User: The target is glycine cleavage system H protein from Neoheterodontei, and the design is a 68-residue minibinder.

Target sequence: MAAAGLFRKALTLQIVRSITFTLTKQNPFQSTTRAFHISTIKQKKYFSDKHEWVDVDEKNKTATVGVTHYAQDKLGEIVFVQLPEIGQALEAHGEAGVLESVKAASDVYSPISGKVTAVNTTIVDNPKLINDSPYKDGWMFKCTVGDPKDLVGLMDEAGYEEYVKTCD

Starting design: SIMIRMMMNEPKSEILSYRRIEKEIERMMDETGDGKIREELQDMFDFVLAKKTIQLLILMELTRIANQ

Here is the predicted structure of the unmutated complex.
Amino acid sequence: MAAAGLFRKALTLQIVRSITFTLTKQNPFQSTTRAFHISTIKQKKYFSDKHEWVDVDEKNKTATVGVTHYAQDKLGEIVFVQLPEIGQALEAHGEAGVLESVKAASDVYSPISGKVTAVNTTIVDNPKLINDSPYKDGWMFKCTVGDPKDLVGLMDEAGYEEYVKTCD
Amino acid sequence: SIMIRMMMNEPKSEILSYRRIEKEIERMMDETGDGKIREELQDMFDFVLAKKTIQLLILMELTRIANQ
Repeated sequence: MAAAGLFRKALTLQIVRSITFTLTKQNPFQSTTRAFHISTIKQKKYFSDKHEWVDVDEKNKTATVGVTHYAQDKLGEIVFVQLPEIGQALEAHGEAGVLESVKAASDVYSPISGKVTAVNTTIVDNPKLINDSPYKDGWMFKCTVGDPKDLVGLMDEAGYEEYVKTCD
Repeated sequence: SIMIRMMMNEPKSEILSYRRIEKEIERMMDETGDGKIREELQDMFDFVLAKKTIQLLILMELTRIANQ
């Protein structure tokens, strides 16, 4: 009777008001555990004005870096990826990699300083993962957080969404 | 397959080489104040870009085949 049944039979919080209509049965089940888990994760994503994201894991003091949905959309289907080397020292806003499509090319700049600890070898062989899953399977490299002050100059998600409205 | 992945190495290497040439041509275009020189450099850039595009198309096809 608890919260799980509420979504399917919710009457007052009915997101299904937008069902518009008649015989729609569109109540996808959501795992309460997943929703709760997401809301309690102590990971924060930051964004640069070059359309890179960095996800900081404060527990392990590591960061994961990739390109945003906007960046992959503007590039089109990515065909070639060059990643940094493991152990490479990164400077904040320094060159870290390359993405090429038939349509366009983009240098990838690290949002933060640090040392590269891992690279995503899967996207080297299947670059389209960056297009299909830019924030998840399409991550590019992981690094240490060299200077936490580098994060101060980056945008949060809301700020980045406003910034994107000013692009093209 | 291992053979398809080995075939990808050459286009990847060519793409890197053409990218370096593109960057050098762009630097030269930025440094020159002569419009005729810049126009010839633009023609060279366009030629290198066309060669890189061919390699990108080859790599895209090889990737498609590898993913089947």

How does the design sit?

Model: It lays two helices across a hydrophobic patch bordered by acidic residues. On the first, Ile15 and Leu16 cover target Phe80, while Arg5, Lys12, Arg19 and Lys23 pair with the target's Asp125, Glu100 or Asp107. On the second, Leu56, Leu57, Leu59 and Met60 gather around target Val79 and Val102, flanked by Lys52 and Asn67.

All structures and binding outcomes here are computational estimates, not measurements. Each step mutates the best binder so far, called the template, and is compared with it.

User: What does p.Arg5Tyr/p.Lys52Arg do?

Model: Arg5 forms a salt bridge with target Asp125, and Lys52 lies against target Glu100, pairing with its charge. The variant ranks far lower than the template and has no reliably predicted placement. Losing one charge or reshaping the other could be responsible, but their effects are not separated.

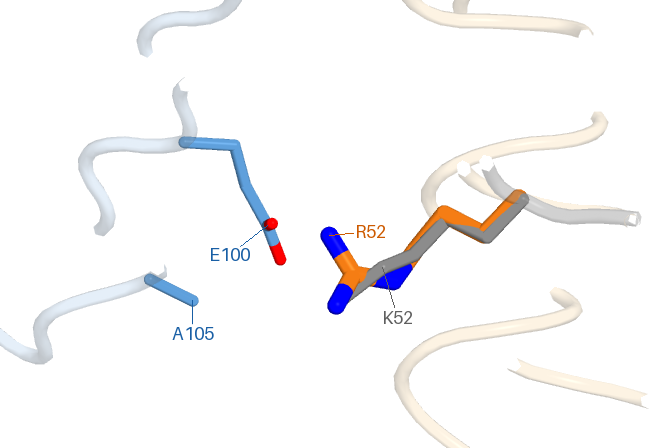
Binder p.Lys52Arg is shown with the old side chain gray, the new one orange, and target Glu100 and Ala105 blue. Dashes in these pictures mark polar contacts in a single prediction; the discussion ignores those that don't recur across predictions.

User: How about p.Leu16Met/p.Leu56Ala?

Model: Leu16 rests on target Phe80, and Leu56 on target Val79 and Val102. Together the mutations are predicted to impair binding severely, leaving the pose uncertain. Alanine may leave a hollow in the hydrophobic contact, though the more flexible methionine could also contribute.

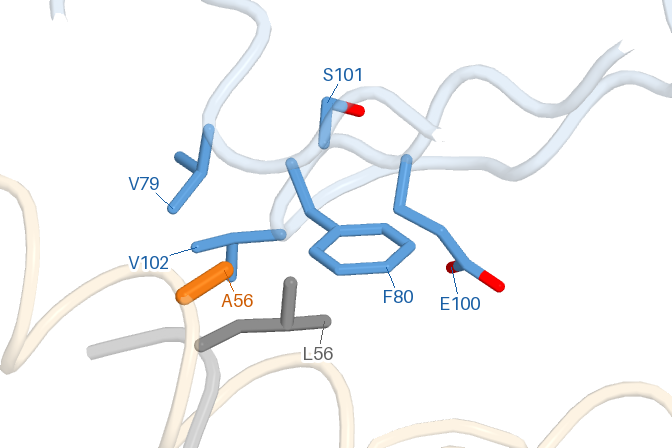
Binder p.Leu56Ala appears with target Val79, Phe80, Glu100 and Val102.

User: And p.Lys12Arg/p.Arg20Lys?

Model: On the first helix, Lys12 touches target Phe80 and pairs with target Asp125, while Arg20 has no lasting contact. This step is predicted to improve binding and becomes the template. Arg12 keeps both interactions and adds a hydrogen bond to the backbone of target Val124, whereas Lys20 remains unengaged. Arginine's broad, donor-rich tip is the likely explanation, although neither mutation is tested alone.

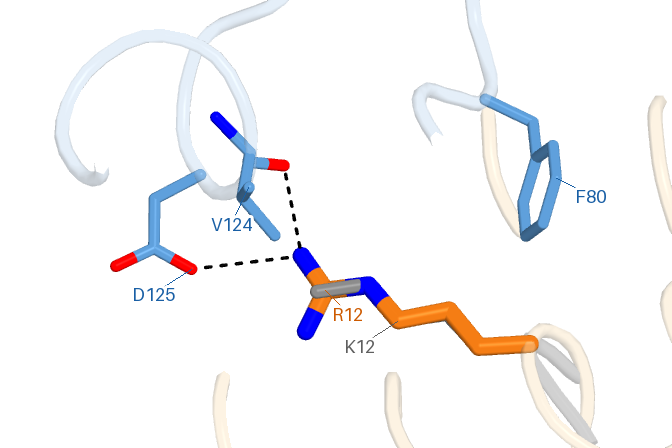
Binder p.Lys12Arg is drawn beside target Phe80, Val124 and Asp125.

User: What happens with p.Asn67Gln?

Model: Asn67, at the end of the second helix, hydrogen-bonds to target Asn126. The variant scores below the template. Glutamine retains that bond, so the contacts do not explain the decline; its longer chain may cost more to hold in place.

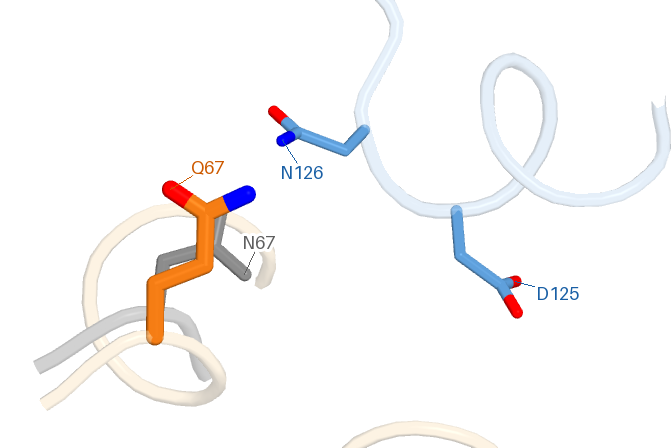
Target Asp125 and Asn126 accompany binder p.Asn67Gln.

User: What about p.Arg12Lys/p.Ile15Ala?

Model: Both original residues lean on target Phe80, with Arg12 also engaging target Val124 and Asp125. The pair is predicted to diminish binding sharply, and no dependable pose emerges. Lysine presumably gives up the backbone bond, but the starting design docks with lysine there, so the smaller side chain at 15 probably adds to the damage.

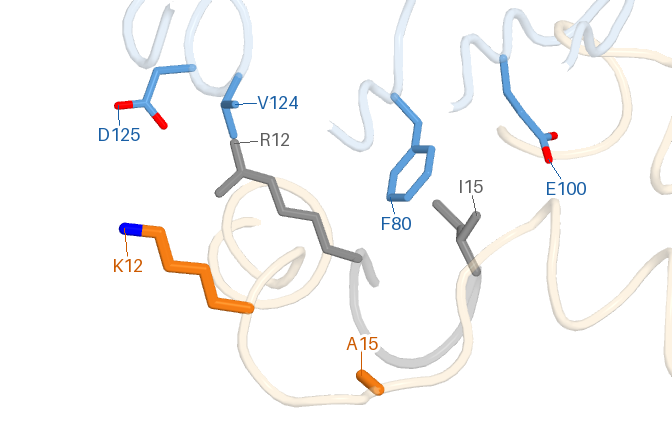
Binder p.Arg12Lys/p.Ile15Ala is shown among target Phe80, Glu100, Val124 and Asp125.

User: How does p.Asn67Thr fare?

Model: This replaces the amide that bonds to target Asn126, and the design ranks lower. Threonine only grazes that residue, perhaps because its hydroxyl sits too close to the binder's backbone to reach.

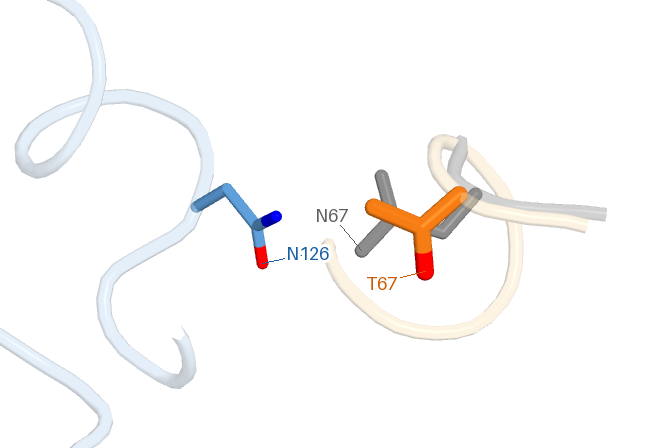
Binder p.Asn67Thr appears next to target Asn126.

User: What follows from p.Ile15Thr/p.Arg64Glu?

Model: Ile15 covers target Phe80, while Arg64, on the second helix, has no stable partner. The variant scores far below the template and cannot be placed with confidence. Threonine is smaller and more polar, probably a poor match for an aromatic ring. Glutamate may also be repelled by the acidic target, so either mutation could matter.

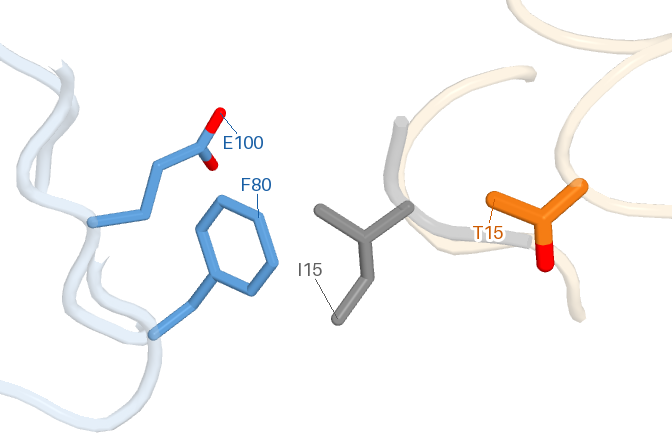
Binder p.Ile15Thr is pictured with target Phe80 and Glu100.

User: And p.Leu57Val?

Model: Leu57 meets target Val102 from the second helix. Predicted binding is essentially unchanged, and the template keeps leucine. Valine touches the same residue, suggesting that a shorter hydrophobic side chain suffices here.

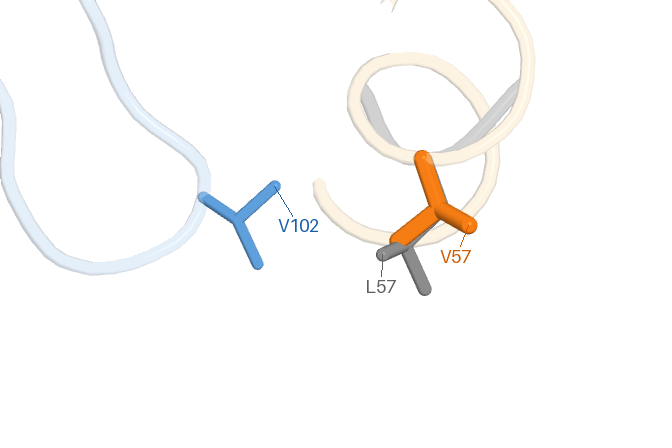
Target Val102 is drawn beside binder p.Leu57Val.

User: What does p.Leu56Tyr do next door?

Model: In the current template, Leu56 sits against target Val79. The mutation is predicted to impair binding greatly, with no trustworthy pose. Tyrosine's bulky ring and hydroxyl may not fit between the proteins. Taken with the earlier alanine variant, which carries a second mutation, this suggests a site sized for leucine.

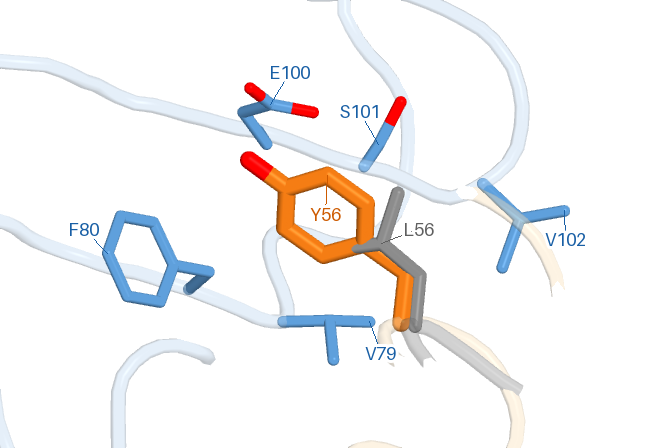
Binder p.Leu56Tyr appears among target Val79, Phe80, Glu100 and Val102.

User: How about p.Arg19Gln/p.Arg64Gln?

Model: Arg19 lies across target Val98 and Glu100 and forms salt bridges with target Glu100 and Asp107; Arg64 has no regular contact. This design ranks far lower. Gln19 touches target Phe80 and hydrogen-bonds to target Glu100, while Gln64 just brushes target Glu77. A neutral amide probably cannot replace a charge shared between two acids, though the change at 64 may contribute.

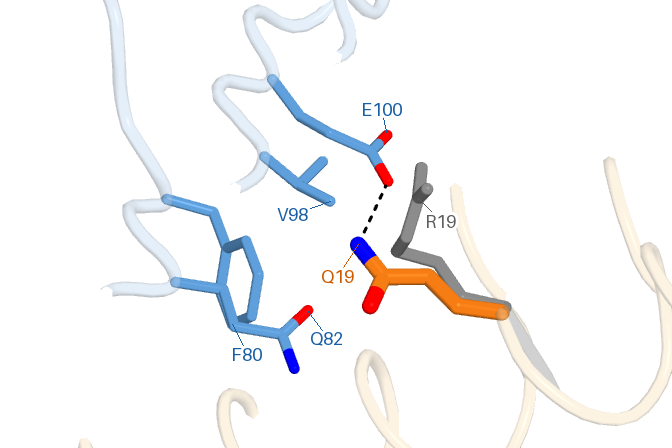
Binder p.Arg19Gln is shown with target Phe80, Gln82, Val98 and Glu100.

User: What comes of p.Lys23Ile/p.Leu59Phe?

Model: Lys23 pairs with target Asp107, and Leu59 nestles against target Val79 and Phe80. The combination is predicted to diminish binding heavily, and its placement is unresolved. Isoleucine cannot form the salt bridge, and phenylalanine may crowd the patch despite being hydrophobic. Either could explain the loss.

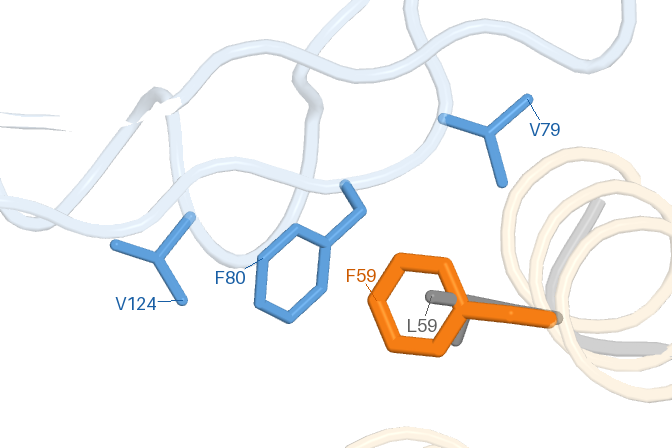
Target Val79, Phe80 and Val124 are drawn with binder p.Leu59Phe.

User: And p.Met60Ala/p.Arg64Lys?

Model: Met60 spans target Val79 and Val102, while Arg64, a helical turn along, lacks a steady partner. The variant scores about level with the template and is not carried forward. Ala60 still meets target Val79, and Lys64 stays free. Methionine's extra reach seems dispensable, at least in this pairing, which preserves the positive charge.

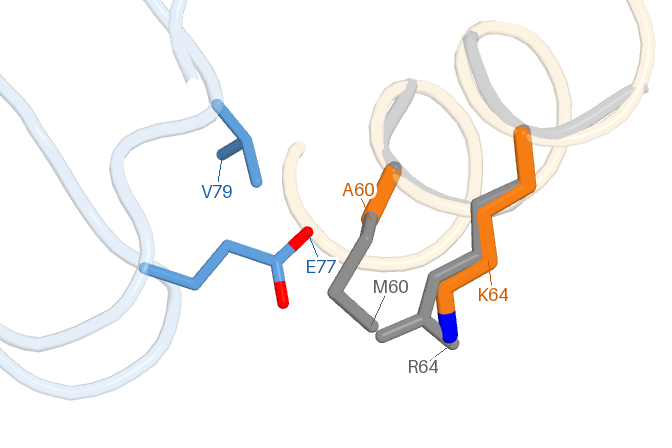
Binder p.Met60Ala/p.Arg64Lys appears beside target Glu77 and Val79.

User: What about p.Lys52Glu/p.Leu59Gln?

Model: Lys52 forms a salt bridge with target Glu100, and Leu59 covers target Val79 and Phe80. The result scores far below the template, without a credible docking arrangement. Glutamate would face a like charge, and glutamine would bring a polar group onto a hydrophobic surface, so both are plausible causes.

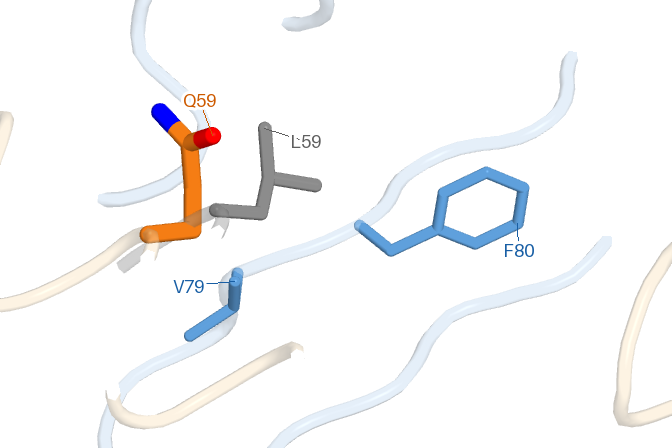
Binder p.Leu59Gln is pictured beside target Val79 and Phe80.

User: How does p.Lys52Ile/p.Thr53Ile compare?

Model: Lys52 offers target Glu100 both packing and an opposite charge, while neighboring Thr53 only skims target Val102. The variant ranks much lower, and its contacts cannot be assigned reliably. Added hydrophobic bulk apparently does not compensate for the salt bridge. Charge may not be everything, since the variant with arginine at 52 also falls, but every change there comes with another mutation.

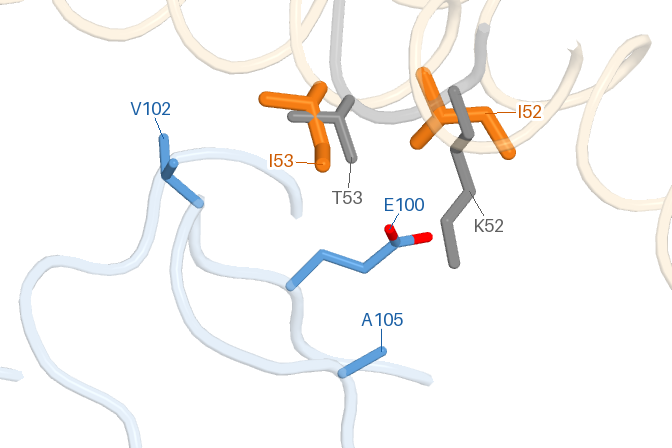
Binder p.Lys52Ile/p.Thr53Ile is shown with target Glu100, Val102 and Ala105.

User: What does p.Thr63Val change?

Model: Thr63, on the second helix, lightly touches target Asp125 and Pro127. The design ranks about the same, so the template stands. Val63 settles against target Pro127, and binder Arg5, Arg12 and Met60 gain packing with target Asp125, Val124 and Glu77, respectively. Binder Asn67 loses its bond to target Asn126, so the gains and loss may cancel.

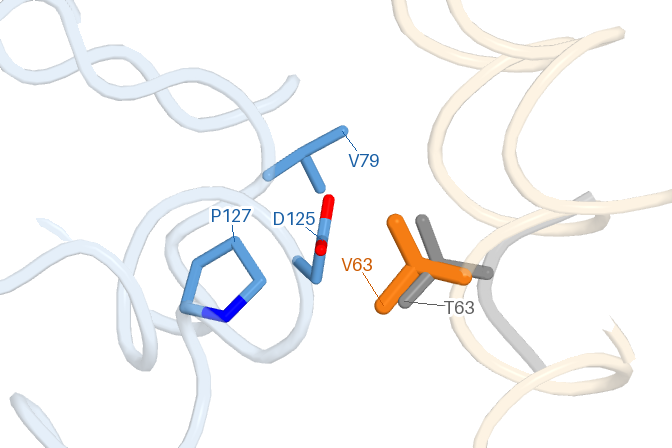
Target Val79, Asp125 and Pro127 accompany binder p.Thr63Val.

User: And p.Arg12Gln?

Model: Arg12 engages the target's Phe80 ring, Val124 backbone and Asp125 charge. The mutation is predicted to impair binding. Gln12 keeps the ring contact but loses both polar interactions, while binder Met60 gains contact with target Glu77. Packing alone appears unable to replace arginine's reach and charge.

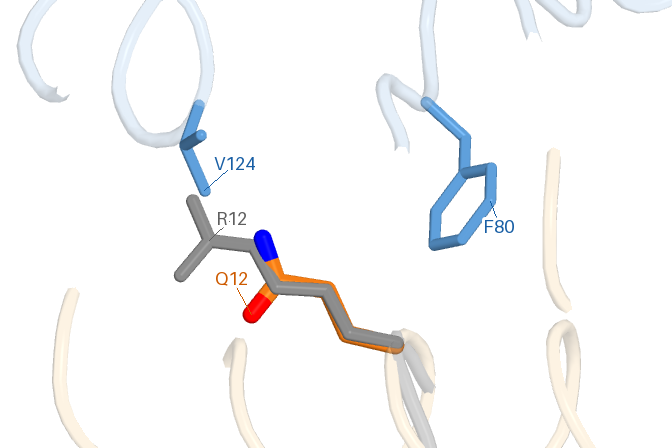
Binder p.Arg12Gln appears with target Phe80 and Val124.

User: What happens with p.Met8Arg?

Model: Met8, on the first helix, makes only glancing contact with target Asp125. The mutation is predicted to boost binding and joins the template. Arg8 forms a salt bridge with that aspartate and a hydrogen bond to its backbone. The gain likely comes from replacing a nonpolar group with a charged donor that suits the acidic border.

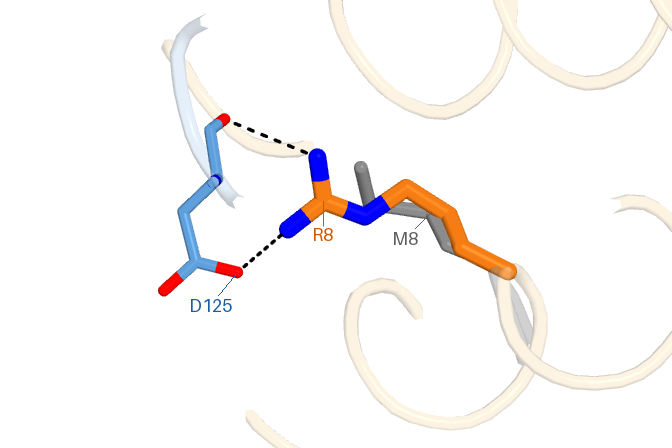
Binder p.Met8Arg is drawn beside target Asp125.

User: Which design is best overall?

Model: The one carrying p.Met8Arg/p.Lys12Arg/p.Arg20Lys, which ranks far higher than the start and has a confidently predicted interface.

Final design: SIMIRMMRNEPRSEILSYRKIEKEIERMMDETGDGKIREELQDMFDFVLAKKTIQLLILMELTRIANQ

In its model, binder Met60 touches target Glu77 and binder Arg64 forms a salt bridge with it. The starting contacts of binder Arg5 and Asn67 no longer feature.

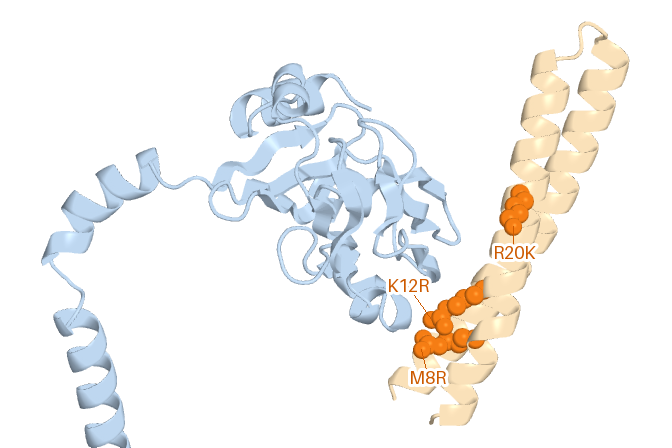
The whole final complex shows the target in pale blue and the binder in pale orange, with side chains that differ from the start as orange spheres.

User: What does this target want from a binder?

Model: The predictions favor a closely fitted aliphatic center with positive charges around it. Binder Ile15, Leu16, Leu56 and Leu59 cover target Phe80 and Val79. Arginines at 8 and 12 engage target Asp125 and nearby backbone, while binder Arg19, Lys23 and Lys52 complement target Glu100 and Asp107. Binder positions 57, 60 and 63 look more tolerant, and at 67 asparagine is favored over glutamine or threonine.

They argue against shrinking the central side chains, making them polar or aromatic, and neutralizing or reversing the surrounding charges. The evidence is clearest for arginine at 8 and 12 and against tyrosine at 56, since most of the other central and charged positions change only in pairs.